# Designing a minibinder for a PqqD family peptide chaperone

The target is the HPr-rel-A system PqqD family peptide chaperone from a Gammaproteobacteria bacterium.

Target sequence: MAGTDLWRANLPGFFHWAVWDDEEEEVFYHQGSGETLLLNPLGAFILKIIGSAEISTEKLVQLAANHFKLPIDQALIDCIEMSLRTFAQKGLIQTHARDYPEFQAG

Starting binder: SESRAERRARVRAALQDPEALTRELIEHSGIDERRLQELARRAEDDPAAYEELRELVREMQRTFRENNGMRLELGDASIDEFAEVLRRRQ

Predicted complex (target, then binder):
Amino acid sequence: MAGTDLWRANLPGFFHWAVWDDEEEEVFYHQGSGETLLLNPLGAFILKIIGSAEISTEKLVQLAANHFKLPIDQALIDCIEMSLRTFAQKGLIQTHARDYPEFQAG
Amino acid sequence: SESRAERRARVRAALQDPEALTRELIEHSGIDERRLQELARRAEDDPAAYEELRELVREMQRTFRENNGMRLELGDASIDEFAEVLRRRQ
Repeated sequence: MAGTDLWRANLPGFFHWAVWDDEEEEVFYHQGSGETLLLNPLGAFILKIIGSAEISTEKLVQLAANHFKLPIDQALIDCIEMSLRTFAQKGLIQTHARDYPEFQAG
Repeated sequence: SESRAERRARVRAALQDPEALTRELIEHSGIDERRLQELARRAEDDPAAYEELRELVREMQRTFRENNGMRLELGDASIDEFAEVLRRRQ
């Protein structure tokens, strides 16, 4: 079976978030790295999902489209892939080969 | 009144100072601090007490939001810091 790379968060216990109720942008702080970001709703959604579970880019696109009521088109895919690259470059997430626990040898 | 930039700076500073943030959460929570301190001491060695502390921290975050119009979602590493601050306030 061809693997789909999964994104995982680096030290997700160190992800901290704050937002005032009258604002849409969220303040993010990564305790270990000291990174502080101001994230728009899509960026915050992406990072929160990855912080909670390993996920493929493809599934993340599906979840984001459903949540924001957007069509799945190349513009959405490009935006999410750029966000993922940015977060990876900052050391917040990394790719990982898919784990298939139900896969049986033999 | 506070500008958006000042709010963001204050929030950033609070997130980087877990002792001050813990004090603010306790003060706004309405939860008996002595109960929290006892739970924090038990949580060092008792997984059930640790989980109860984690759930109370979530409750404090919800109460904080209702009282202040700001949502906090702290990562699990903060639970250990929260417990340590509580134990030191003796």

All structures and binding effects here are computed predictions, not measurements.

## 1. Gly69Arg

The binder's loop residue Gly69 forms a backbone hydrogen bond with target Asp21. Is Gly69Arg a gain-of-affinity mutation?

Prediction: No, it reduces affinity. The variant cannot be placed reliably on the target. The loop may need a backbone shape that glycine adopts more easily.

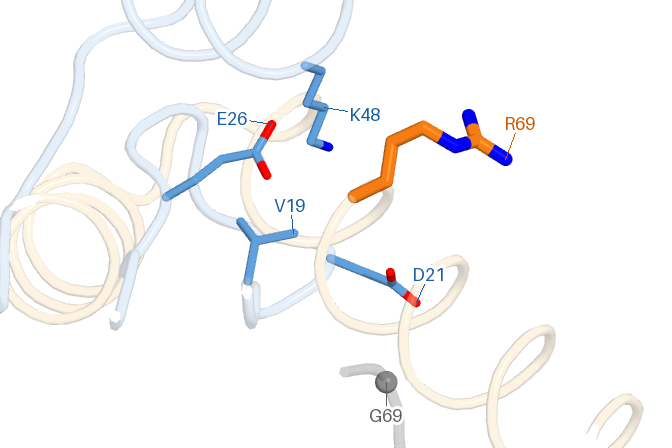
Gly69Arg laid onto the earlier pose near target Val19, Asp21, Glu26 and Lys48, with the old side chain gray, the new one orange and target residues blue. Each close-up shows one of several predicted models, with close polar atoms joined by dashes; the text goes by what most predictions agree on, which may be fewer bonds.

## 2. Arg4Ile

Arg4, in the binder's first helix, forms salt bridges with target Glu23 and Glu25. What effect should we expect from Arg4Ile?

Prediction: It should diminish binding. No dependable complex emerges, plausibly because isoleucine offers this acidic patch no complementary charge.

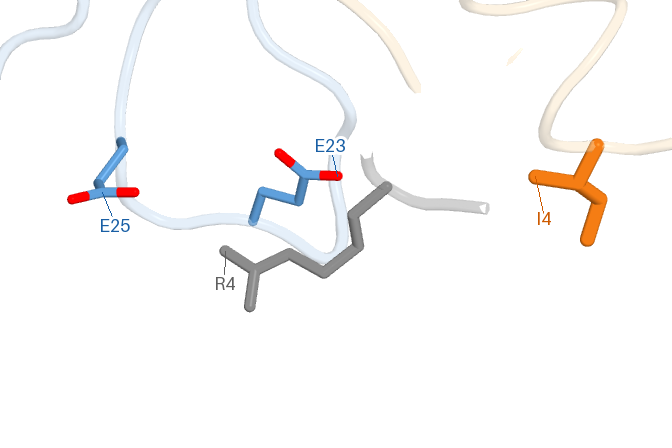
Arg4Ile laid onto the earlier pose near target Glu23 and Glu25.

## 3. Val11Leu

Further along that helix, Val11 rests against target Ala18, Trp20 and Val27. If the design acquires Val11Leu, which way does binding move?

Prediction: Downward, most likely, with the binder's position uncertain. Leucine is also hydrophobic, but it branches farther from the backbone and may fit less well.

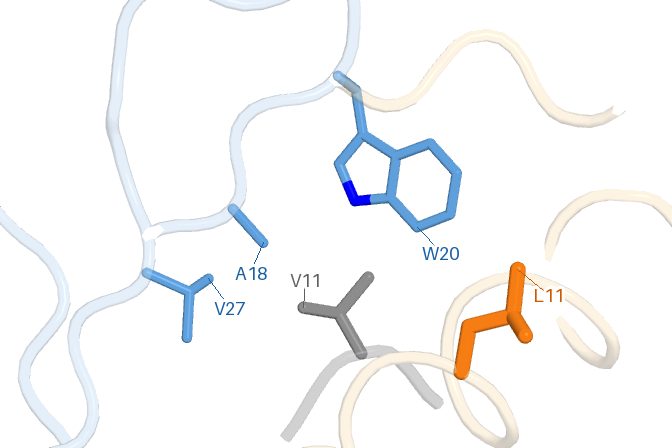
Val11Leu with target Ala18, Trp20 and Val27.

## 4. Leu74Phe

Leu74, on the binder's strand, lies against target His16. Does the Leu74Phe variant bind better than the best design so far?

Prediction: No, binding declines, and no clear binding arrangement is found. The site may be closely matched to leucine's shape.

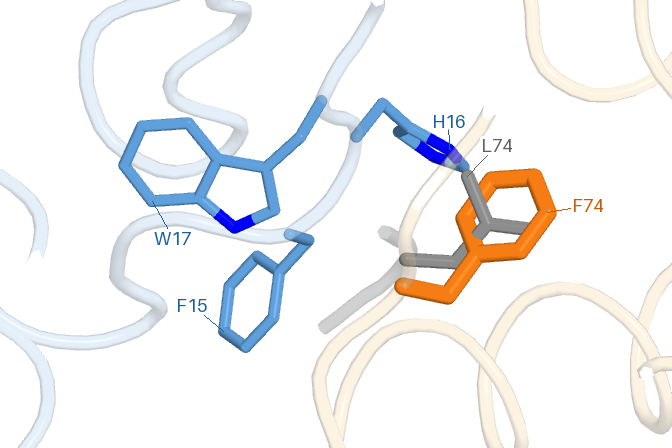
Leu74Phe with target Phe15, His16 and Trp17.

## 5. Leu15Ser

Leu15, in the binder's first helix, touches target Tyr29. Does Leu15Ser raise affinity?

Prediction: No, affinity falls, and the docking is unreliable. A small, polar serine probably cannot replace leucine's hydrophobic contact with the ring.

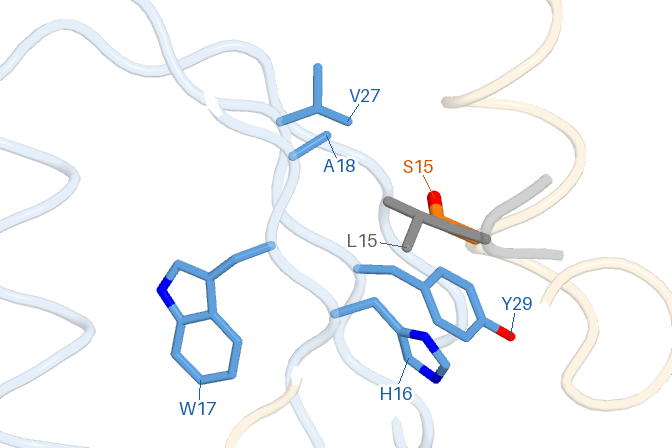
Leu15Ser with target His16, Trp17, Ala18, Val27 and Tyr29.

## 6. Gly75Asn

Just beyond the binder's strand, the backbone of Gly75 hydrogen-bonds to target Phe15 and His16. What is the expected effect of Gly75Asn?

Prediction: Binding should weaken. The variant has no settled placement, perhaps because this close approach leaves little room for a side chain.

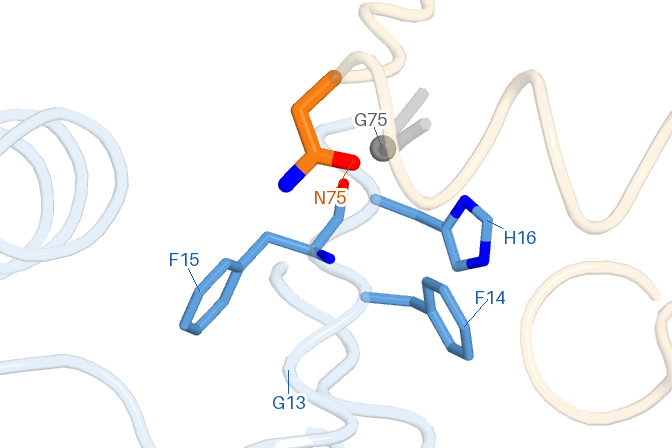
Gly75Asn with target Gly13, Phe14, Phe15 and His16.

## 7. Asp76Trp

Asp76, in the binder's fifth helix, makes a backbone hydrogen bond with target Gly13. With Asp76Trp, where would binding go?

Prediction: Most likely down, with no trustworthy complex. A backbone contact alone does not explain this, though aspartate may stabilize the start of the helix in a way tryptophan cannot.

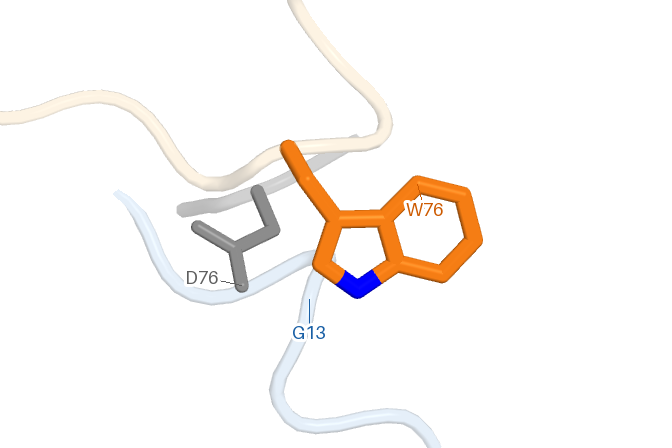
Asp76Trp with target Gly13.

## 8. Leu74Tyr

Return to binder Leu74, on the strand beside target His16. Does Leu74Tyr improve on the best design so far?

Prediction: No, binding declines, and the placement is again doubtful. The ring fares poorly with or without a hydroxyl, which suggests a mismatch of shape.

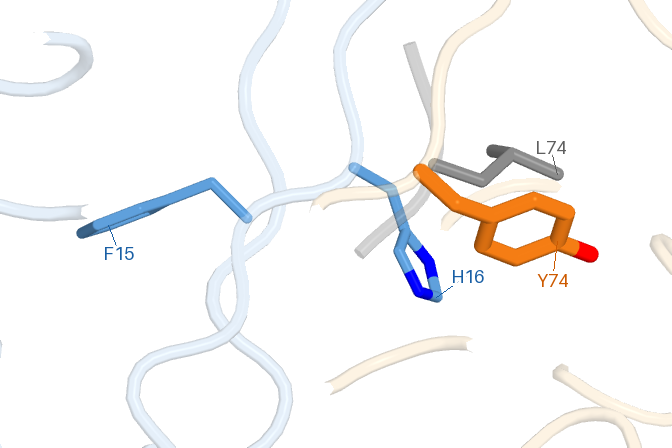
Leu74Tyr with target Phe15 and His16.

## 9. Met70Val

Met70, in the loop before the binder's strand, contacts target Trp20. Is Met70Val a gain-of-affinity mutation?

Prediction: Yes, affinity improves, and this becomes the best design so far. Val70 meets target Ala18 and Val19 as well as Trp20. Compact and suited to extended backbones, valine may seat this segment more snugly.

The binder's first helix also changes partners. Arg4 gains a salt bridge to target Asp22, and Arg8 reaches Trp20 but loses Glu25. Binder Arg7 gives up its salt bridges to Asp22 and Glu23.

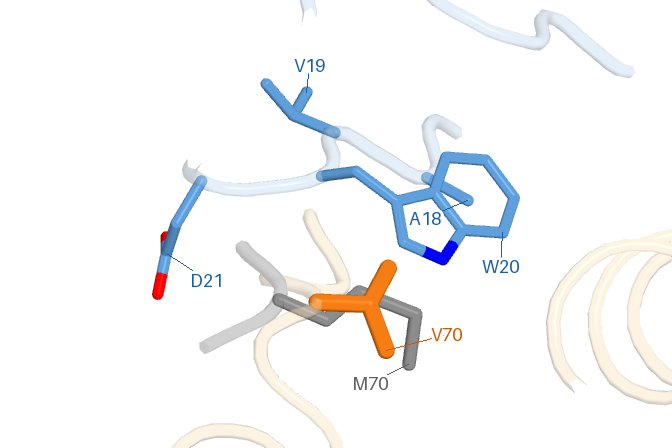
Met70Val with target Ala18, Val19, Trp20 and Asp21.

## 10. Glu81Thr

Glu81, in the binder's fifth helix, hydrogen-bonds to target Gln31. What should Glu81Thr do to binding?

Prediction: It should enhance binding, and the mutation is kept. Thr81 only grazes Gln31, while binder Leu15 picks up target Val27. These contacts do not clearly explain the gain, though shedding a negative charge may help against an acidic target.

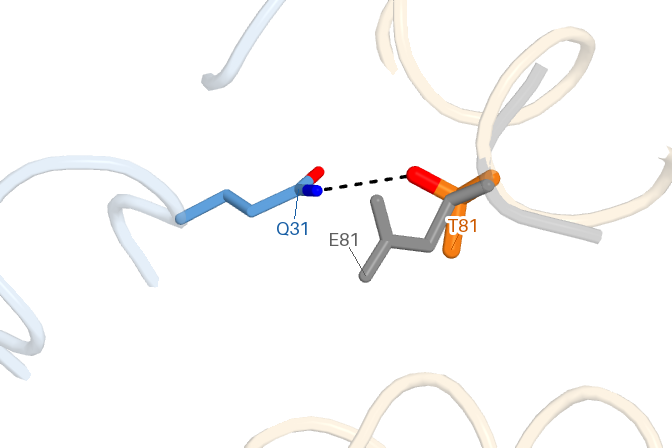
Glu81Thr with target Gln31.

## 11. Arg65Tyr

Arg65, in the binder's fourth helix, forms a salt bridge with target Asp21. If the best design so far acquires Arg65Tyr, which way does binding move?

Prediction: Upward, most likely, so Tyr65 is carried forward. It both hydrogen-bonds to Asp21 and lies against it. Binder Arg71 takes over the salt bridge and is no longer close to the like charge of target Lys48. This rearrangement may outweigh the loss of binder Gly69's bond to Asp21 and binder Leu15's contact with Val27.

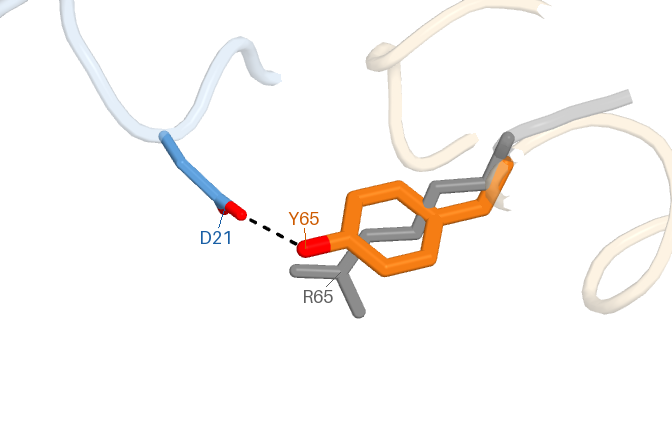
Arg65Tyr with target Asp21.

## 12. Leu74Met

The binder's strand still presents Leu74 to target His16. Does the Leu74Met variant bind better than the best design so far?

Prediction: No, binding declines. Met74 keeps the His16 contact, but binder Tyr65 loses its hydrogen bond to target Asp21 as binder Gly69 regains one. With the aromatic variants, this suggests that leucine's shape matters beyond its hydrophobicity.

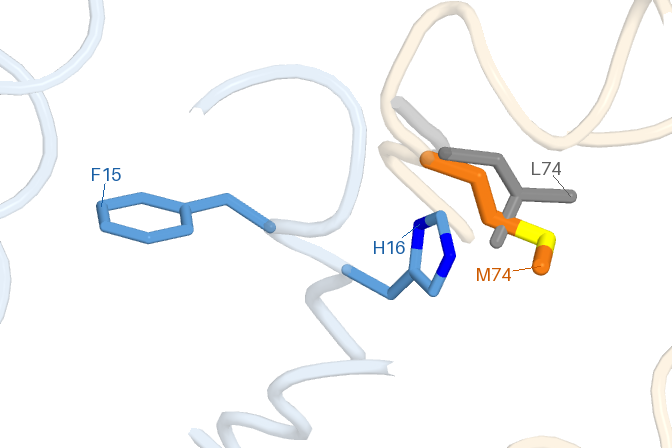
Leu74Met with target Phe15 and His16.

## 13. Leu15Glu

Consider again binder Leu15, the helix residue against target Tyr29. Does Leu15Glu increase affinity?

Prediction: No, it reduces affinity sharply, leaving no credible binding arrangement. Like serine, glutamate removes a hydrophobic contact, and it may also bury a charge.

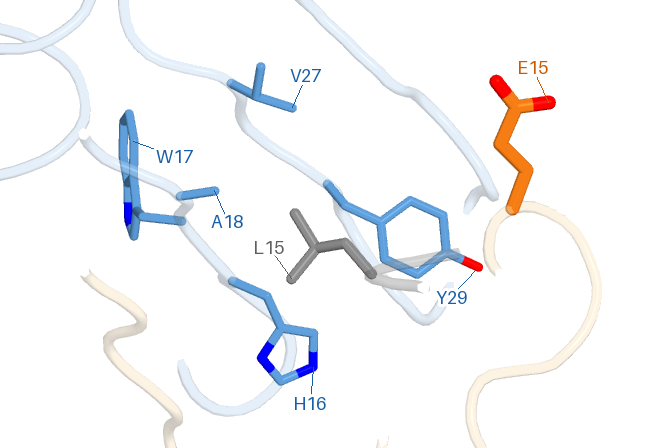
Leu15Glu laid onto the earlier pose near target His16, Trp17, Ala18, Val27 and Tyr29.

## 14. Gly75Leu

Binder Gly75 holds its loop backbone against target Phe15 and His16. What do we expect from Gly75Leu?

Prediction: Binding should diminish greatly, and the complex is uncertain. Polar and hydrophobic replacements both lose, so glycine's small size or backbone freedom is probably what counts.

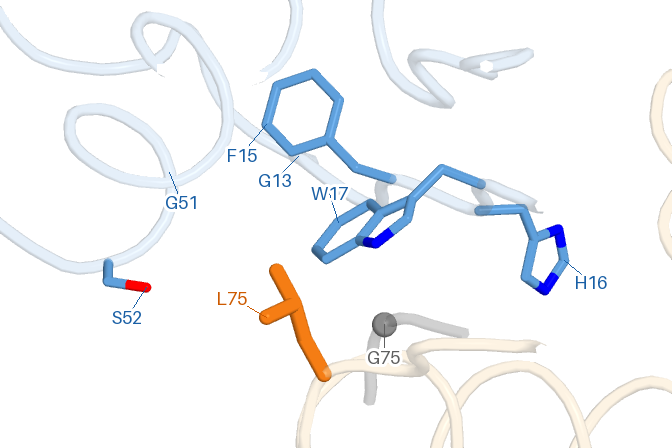
Gly75Leu with target Gly13, Phe15, His16, Trp17, Gly51 and Ser52.

## 15. Ala77Leu

Ala77, in the binder's fifth helix, touches target Phe14 and makes a backbone hydrogen bond with Gly13. Which direction would Ala77Leu take binding?

Prediction: Steeply downward, most likely. The binder cannot be positioned with confidence. A larger side chain may push the helix away and break the backbone contact.

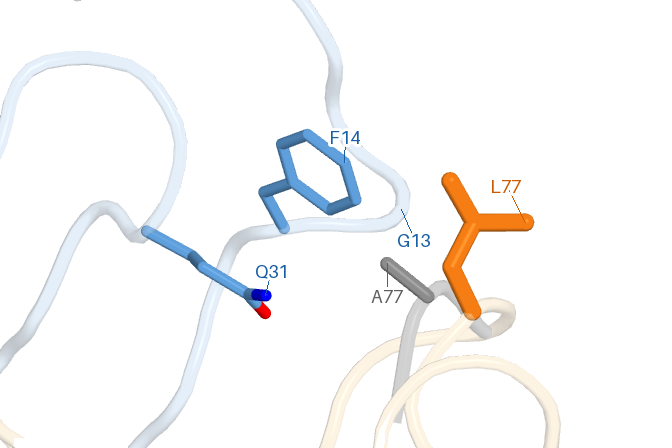
Ala77Leu with target Gly13, Phe14 and Gln31.

## 16. Val11Ile

In the best design so far, Val11 in the binder's first helix rests on target Trp20. Does Val11Ile bind better?

Prediction: No, binding is about on a par, and valine stays. Ile11 keeps the Trp20 contact, while binder Arg71 loses its packing against target Val19. Isoleucine shares valine's branching near the backbone, which may be why it is tolerated, although leucine was tested in an earlier design.

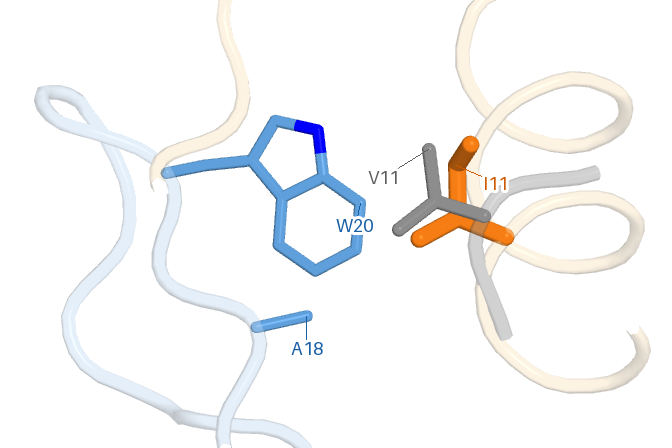
Val11Ile with target Ala18 and Trp20.

## 17. Arg71Glu

Arg71, on the binder's strand, lies against target Val19, bonds to its backbone and forms a salt bridge with Asp21. Is Arg71Glu a gain-of-affinity mutation?

Prediction: No, it reduces affinity. Glu71 retains only the backbone bond. Binder Val70 also loses target Ala18, although binder Gly69 recovers its bond to Asp21. The likely cost is turning an attraction to Asp21 into a repulsion.

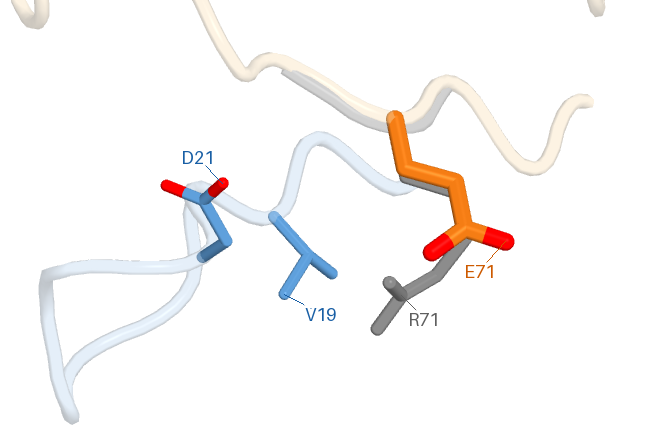
Arg71Glu with target Val19 and Asp21.

## 18. Gln16Pro

Gln16, in the loop after the binder's first helix, touches target Tyr29 and hydrogen-bonds to Thr36. What is the expected effect of Gln16Pro?

Prediction: It should enhance binding, and the mutation is kept. Pro16 gives up the hydrogen bond but stays against Tyr29. Its ring may stiffen the loop while offering the tyrosine a nonpolar surface.

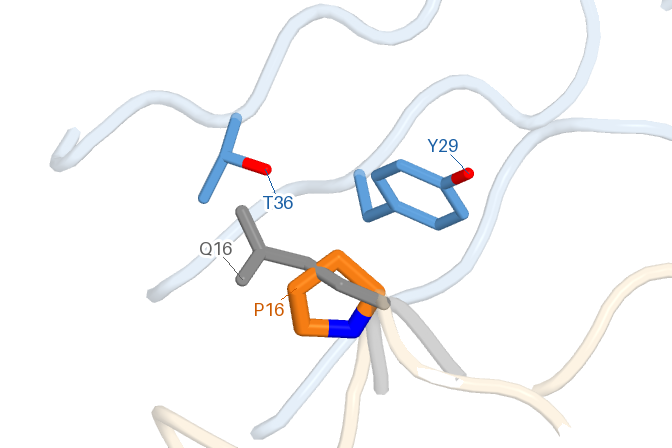
Gln16Pro with target Tyr29 and Thr36.

## What this target wants

The best design overall carries Gln16Pro + Arg65Tyr + Met70Val + Glu81Thr. It is predicted to bind far better than the starting design, with a confidently modelled interface.

Final binder: SESRAERRARVRAALPDPEALTRELIEHSGIDERRLQELARRAEDDPAAYEELRELVREMQRTFYENNGVRLELGDASIDTFAEVLRRRQ

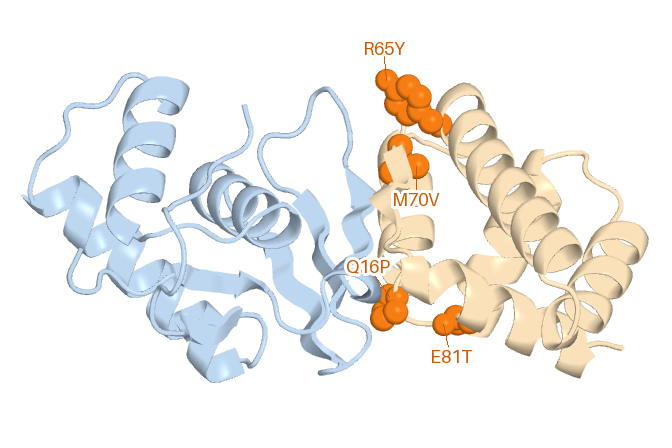
The final complex, with the target pale blue, the binder pale orange and the side chains that differ from the start as orange spheres.

The predictions favor a binder that pairs its backbone with the target's strand. Binder Arg71, Glu73 and Gly75 bond to target Val19, Trp17 and Phe15, respectively, and binder Asp76 and Ala77 extend the contact to target Gly13. Binder positions 69, 75 and 77 do best with their small residues, and position 76 prefers aspartate to tryptophan.

Around this pairing, well-fitted hydrophobic side chains are favored. These are binder Val70 at target Ala18 and Trp20, valine or isoleucine at binder position 11 against Trp20, binder Leu74 at His16, and binder Leu15 and Pro16 at Tyr29.

The target's acidic loop favors positive charges and hydrogen-bond donors: binder Arg4 at Asp22, and binder Arg71 and Tyr65 at Asp21. Binder Glu73 pairs with target Lys48, and the neutral Thr81 hydrogen-bonds to target Gln31 in the final model.

On the binder, the predictions argue against extra bulk near the backbone pairing, polar residues at position 15, leucine at 11, aromatics or methionine at 74, and losing the positive charge at 4 or 71.